A nanobody interface with a putative DNA-binding protein

The target was a putative DNA-binding protein from Enterobacterales, possibly a single domain of it. The site was a largely helical surface with adjoining loops.

Target sequence: MNPERLKSARKTAKLSQEKLGVMAGIDEATARSRVSQYEKGFHTPSFELVKKFAMILNVPECYFYIVDDVFAAAVLQMYYTHQVPFLQHPDYEKLKQAEKLVDQLQKLIVELTNNSLR

Starting nanobody sequence: QVQLQESGGGLVQAGGSLRLSCAASGSTDLILLLGWYRQAPGKEREQVAGIVEDDLTWYADSVKGRFTISRDNDTVYLQMNSLKPEDTAVYYCAAIKSGGPGNRRRDEYWGQGTQVTVSS

Predicted complex (target, then binder):
């Protein structure tokens, strides 16, 4: 595993080493030290732990194993923007529209409720 | 809940340079990607350059060696050198934000665009 990839992904997610370790199921007493050792390359996490890190940090598991920075950038760019078909998917666009309408309705309900509390 | 504001577009002669800026404001934590896209009249919007993580950069082949993307905190820049008439387009700043740790949802944000016109 490339330790710099783990560190970069953790910082992007705004997580401390302790919080990442705890979210991944590492005992709180050792979470900081174990994640620190992985980020320094002293130890290699199991593949089960790598899968949890990938899920938490929103990167594909393969990202942790890419040495070449240009290829790593291309993989992450593709992973984050692969949603061009996904973002254009009718259900996704409808969901985003529905969330926006719910927010607007919630604001209107608050306004009407305040007016009726006379 | 990210606002993107582009600046630095304009008219320039072929061979000239421009520097675009994009300032992100609002809830700017957890940004996964900052990038530049462009759309010429009658063409589809295309990716120009992007930054993922701290300093991993990529470029479209059409701009490699001429354009440089960089980031300083919540501001992303595009240095455009050796401009060609075919670089004429509206340039958009884009951001992809994570729904948070352990949340695979992503939100996409776009600026309003800035016109770049390269005259021959």

All structures and binding effects were computational predictions, and none was measured. Residues are numbered sequentially along each chain, without an antibody scheme. Initially, the binder's CDR1 loop lay against target Ala13, Lys14, Gln77 and Tyr80, CDR2 against a surface including Tyr63, Ala73 and Leu76, and CDR3 against Met55, Asn58, Tyr79 and Tyr80. Each variant was made by mutating the best binder so far, termed the reference.

(1) N103Y replaced a CDR3 asparagine that only grazed target Asn58. In short, the prediction was worse binding. Tyrosine made the same marginal contact, so the contacts did not explain the decline.

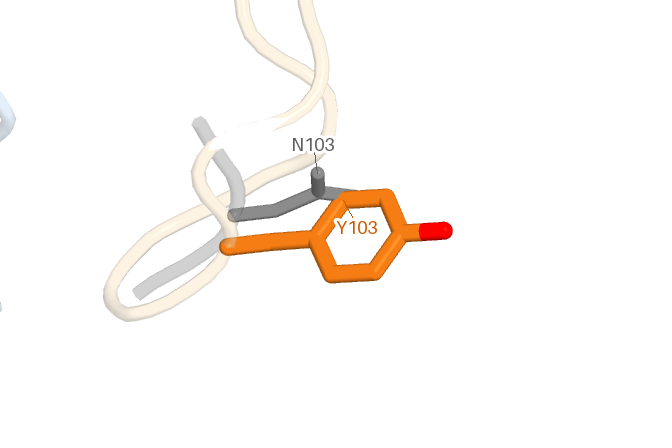
N103Y, with the old side chain gray and the new orange; target residues, blue in these close-ups, are too distant to appear here. Dashes in these pictures mark polar contacts in a single prediction; the description keeps to bonds found in a majority of the models.

(2) L32F altered a CDR1 leucine packed against target Tyr80. Its predicted effect was to reduce binding sharply. No reliable pose emerged, perhaps because the larger phenyl ring could not be accommodated beside the tyrosine.

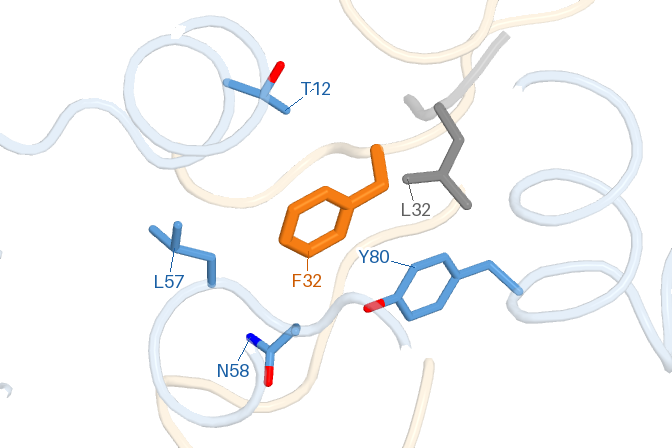
L32F with target Thr12, Leu57, Asn58 and Tyr80.

(3) I31N changed a CDR1 isoleucine that brushed target Thr12. Modelled binding showed a large regression, and the binder could not be placed confidently. So slight a contact hardly accounted for this; the isoleucine may instead have supported the loop's shape.

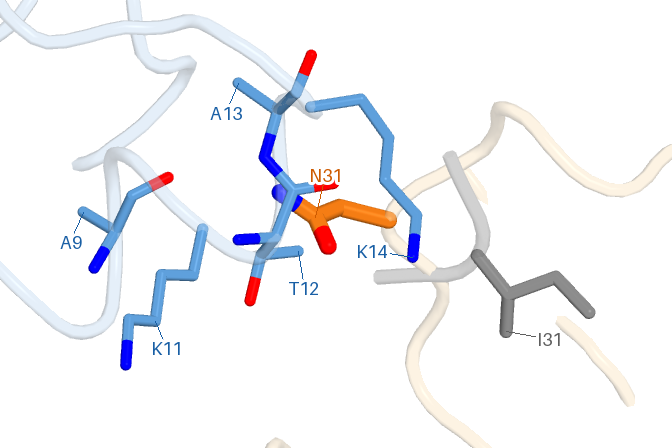
I31N, overlaid on the reference pose, near target Thr12, Ala13 and Lys14.

(4) G50S/I96R changed Gly50 in CDR2, which had no steady target contact, and Ile96 in CDR3, which rested on target Tyr80 and Thr81. Against the reference, the pair was predicted to lose heavily, and its pose was uncertain. Burying arginine's charge could have been costly, but neither mutation was tested alone.

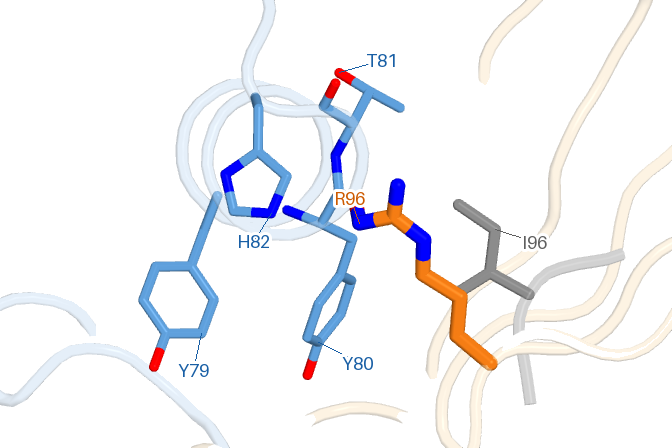
I96R with target Tyr79, Tyr80, Thr81 and His82.

(5) L56Y replaced a CDR2 leucine lying against target Tyr63, Asp69 and Ala73. It was predicted to disfavor complex formation strongly. No dependable pose was obtained, suggesting that this helical surface suited leucine's shape better than a long, rigid ring.

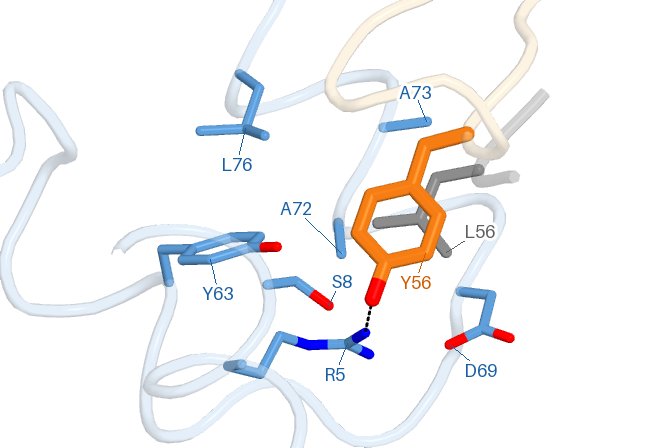
L56Y with target Tyr63, Asp69, Ala72, Ala73 and Leu76.

(6) R105H altered a CDR3 arginine in faint contact with target Glu99. The computed result was essentially unchanged binding, and the reference stood. Histidine made no steady contact, consistent with a peripheral position, while binder Glu53 switched its hydrogen bond from target Thr12 to Tyr63.

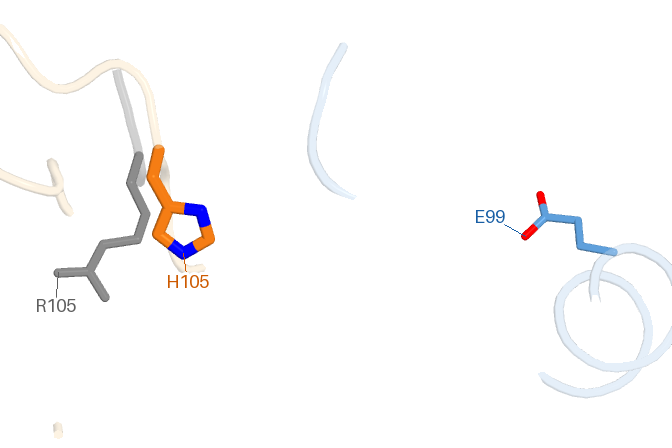
R105H with target Glu99.

(7) L30R/R106S changed Leu30 in CDR1, which packed against target Ala13 and Lys14, and Arg106 in CDR3, which lay on target Tyr79 and Tyr80 and hydrogen-bonded to Asn58 and the Tyr79 backbone. The pair did almost nothing to predicted binding and was not retained. Arg30 merely skimmed the target, and Ser106 hydrogen-bonded to target Gln83. Arginine's network therefore appeared replaceable, although opposing effects could have cancelled.

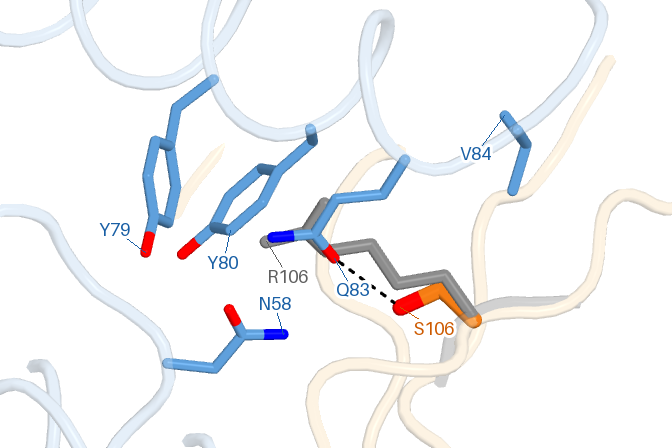
R106S with target Asn58, Tyr79, Tyr80 and Gln83.

(8) I31K/R106F replaced Ile31, at the edge of target Thr12, and Arg106, with its contacts to target Asn58, Tyr79 and Tyr80. The prediction was a severe regression, without a credible pose. As with I31N, losing the isoleucine might have sufficed, so phenylalanine could not be judged separately.

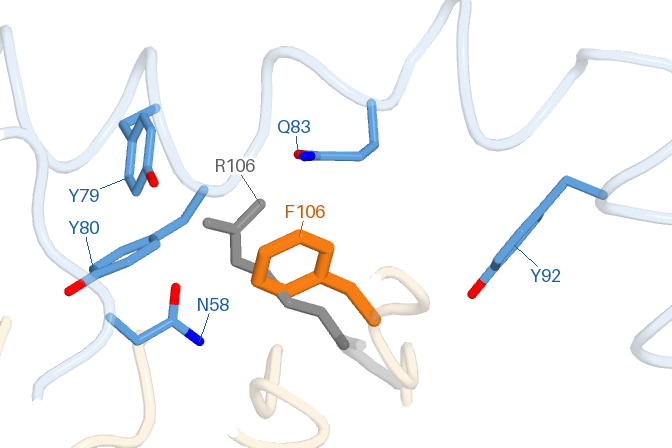
R106F, overlaid on the reference pose, with target Asn58, Tyr79, Tyr80 and Gln83.

(9) E53L replaced a CDR2 glutamate that touched target Ser8 and Leu76 and hydrogen-bonded to Thr12 and the Ala9 backbone. It was predicted to outbind the reference and took its place. Leucine nestled among target Ala9, Thr12, Tyr63, Leu76 and Tyr80, while binder Asp55 gained a hydrogen bond to target Ser8. In this largely nonpolar pocket, glutamate's hydrogen bonds probably had not repaid the cost of stripping water from its charge.

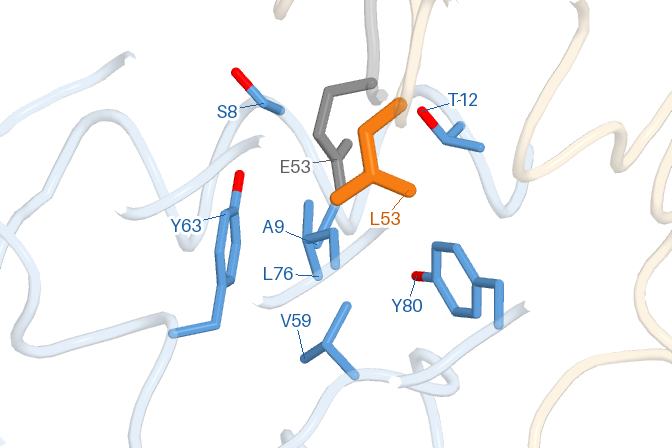
E53L with target Ala9, Thr12, Tyr63, Leu76 and Tyr80.

(10) L53K put lysine in place of that leucine, between target Ala9, Thr12, Tyr63, Leu76 and Tyr80. It was predicted to disfavor complex formation. Lysine reached target Val59 and hydrogen-bonded to the Leu57 backbone, but gave up Tyr63, Leu76 and Tyr80. The pocket seemed to prefer a hydrophobic occupant to either charge.

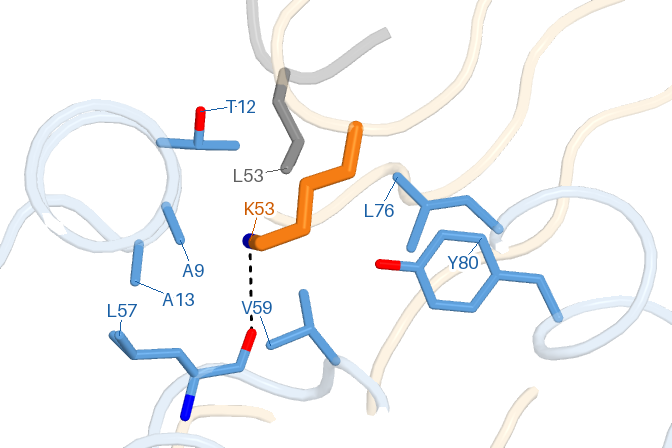
L53K with target Ala9, Thr12, Leu57 and Val59.

(11) D55N/L56E changed two CDR2 residues: Asp55, hydrogen-bonded to target Ser8, and Leu56, now packed against target Asp69, Ala72 and Ala73. Taken together, the prediction was weaker binding. Asn55 only grazed Ser8, and Glu56 traded the packing for a hydrogen bond to target Tyr63. Either loss, or repulsion from Asp69, could have been responsible.

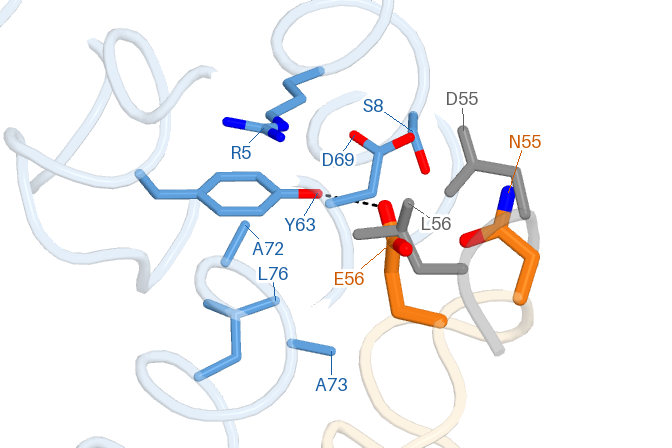
D55N/L56E with target Ser8, Tyr63, Asp69, Ala72 and Ala73.

(12) L30T shortened a CDR1 residue resting on target Ala13. It had little effect on modelled binding and was not kept. Threonine made no steady contact, while binder framework residues Tyr37 and Trp110 picked up target Leu87 and Tyr92, respectively. As with L30R/R106S, the leucine appeared dispensable.

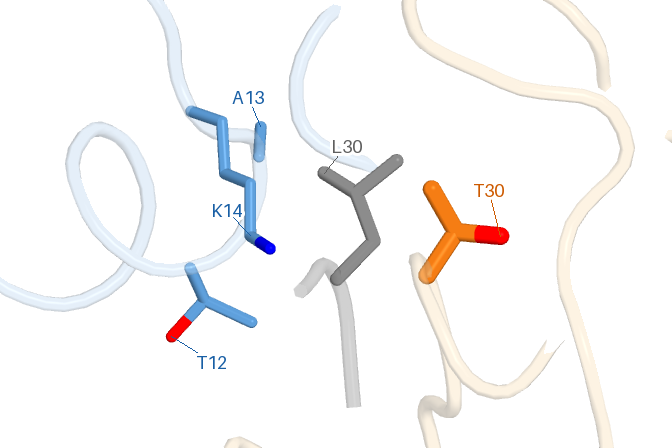
L30T with target Thr12, Ala13 and Lys14.

(13) L32V/D107S altered Leu32, then touching target Asn58 and Tyr80, and Asp107 in CDR3, which by then had no steady partner. Computed binding fell below that of the reference. Valine kept only Tyr80, Ser107 found no partner, and binder Asp55 lost its bond to target Ser8. Valine may have been too short, though the serine's share was unresolved.

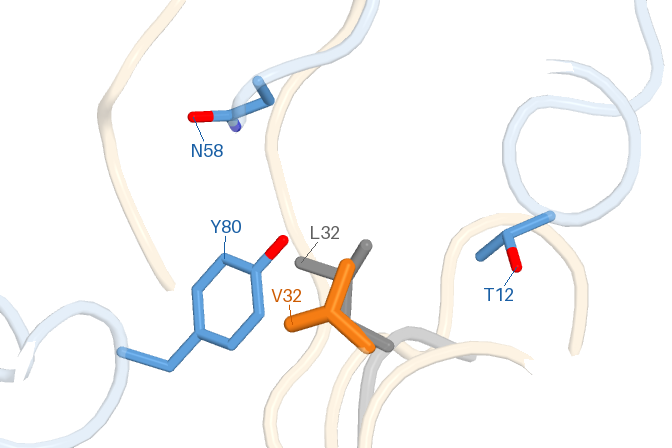
L32V with target Thr12, Asn58 and Tyr80.

(14) E108L replaced a CDR3 glutamate that had no steady target contact. It was predicted to surpass the reference in binding and was carried forward alongside E53L. Leucine packed against target Val84, Phe86 and Leu87, probably extending the interface over a hydrophobic patch that offered little to a carboxylate.

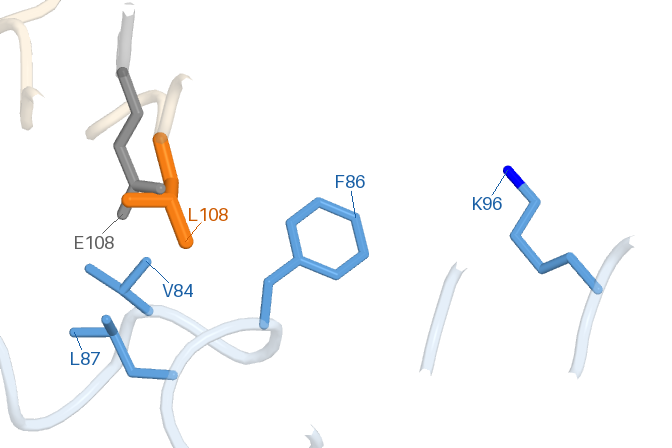
E108L with target Val84, Phe86, Leu87 and Lys96.

(15) L56P replaced the leucine covering target Asp69, Ala72 and Ala73. In the prediction, it strongly disfavored complex formation. Proline retained only Ala73, and CDR3 contacts shifted toward target Val84. Its short ring probably covered too little surface and may also have strained the CDR2 backbone.

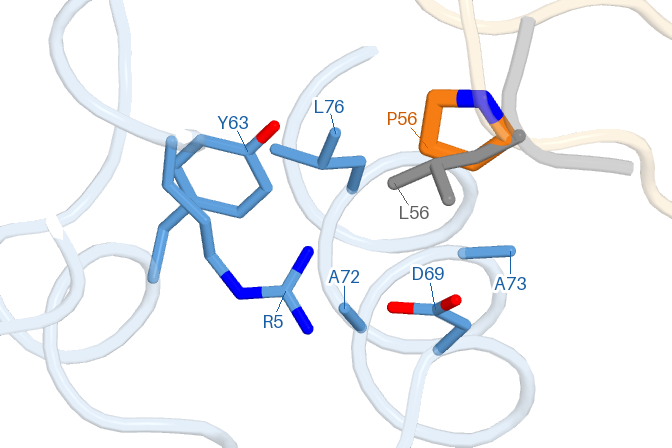
L56P with target Asp69, Ala72, Ala73 and Leu76.

(16) L32K altered the leucine adjoining target Tyr80. The outcome was weaker predicted binding. Lysine kept Tyr80 and added a hydrogen bond to the target Leu57 backbone, while binder Leu30 lost target Ala13. As at position 53, a backbone bond seemed poor compensation for partly burying a charge.

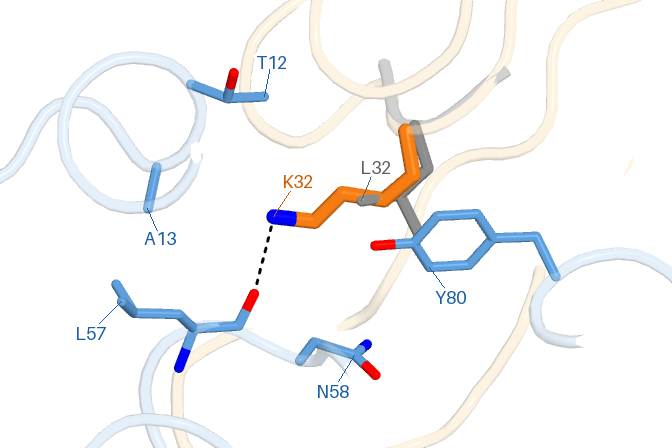
L32K with target Leu57, Asn58 and Tyr80.

(17) L53F enlarged the residue enclosed by target Ala9, Thr12, Tyr63, Leu76 and Tyr80. This reduced predicted binding. Phenylalanine kept all those partners, but binder Val52 and Trp58 lost target Ala73, and binder Leu56 lost target Ala72. The ring may have propped CDR2 away from that helix, implying a size limit in the pocket.

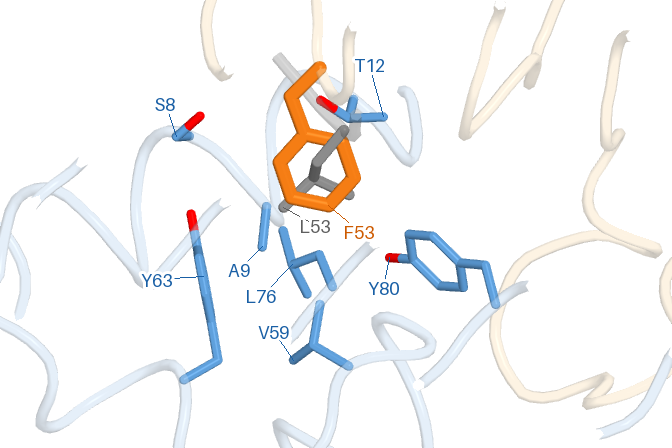
L53F with target Ala9, Thr12, Tyr63, Leu76 and Tyr80.

(18) L32H/R106L changed Leu32, packed against target Tyr80, and Arg106, which engaged target Asn58, Tyr79 and Tyr80. Predicted binding improved on the reference, and both mutations were retained. His32 contacted target Asn58 and Tyr80, and Leu106 packed against Tyr80 and Gln83. Binder Thr28 and Asp29 also engaged target Lys14, and binder Leu30 formed a backbone hydrogen bond with target Thr12. A compact polar ring and an uncharged aliphatic group may have suited the surroundings of Tyr80, but neither could be credited alone.

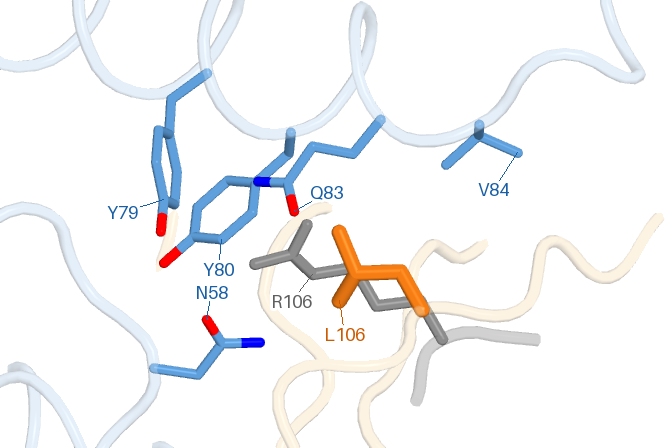
R106L with target Asn58, Tyr79, Tyr80, Gln83 and Val84.

The best design overall carried L32H/E53L/R106L/E108L. It was predicted to bind far better than the starting nanobody, with a confidently modelled interface.

Final nanobody sequence: QVQLQESGGGLVQAGGSLRLSCAASGSTDLIHLLGWYRQAPGKEREQVAGIVLDDLTWYADSVKGRFTISRDNDTVYLQMNSLKPEDTAVYYCAAIKSGGPGNRRLDLYWGQGTQVTVSS

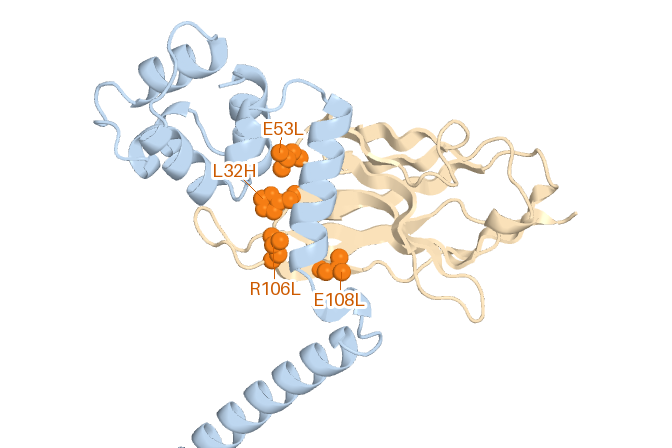
The final complex, with the target pale blue, the binder pale orange and the side chains differing from the start as orange spheres.

The predictions favored medium-sized hydrophobic side chains at three places: binder Leu53 in the pocket lined by target Ala9, Thr12, Tyr63, Leu76 and Tyr80; binder Leu56 over target Ala72 and Ala73; and binder Leu108 on target Val84, Phe86 and Leu87. Target Tyr80 was central, contacted also by binder His32, Val52, Ile96 and Leu106, with His32 and Leu106 supported only as a pair. Polar contacts accompanied this packing, including binder Asp55 with target Ser8 and binder Gly102 with the target Ile56 backbone, although their individual value was not established.

On the binder, the predictions favored keeping Ile31 despite its slight contact, while positions 30 and 105 appeared tolerant. They argued against either charge at 53, lysine at 32, phenylalanine at both positions, and tyrosine or proline at 56 and, for unclear reasons, tyrosine at 103. Overall, they favored covering nonpolar surface with side chains of fitting size over gaining hydrogen bonds through buried charges.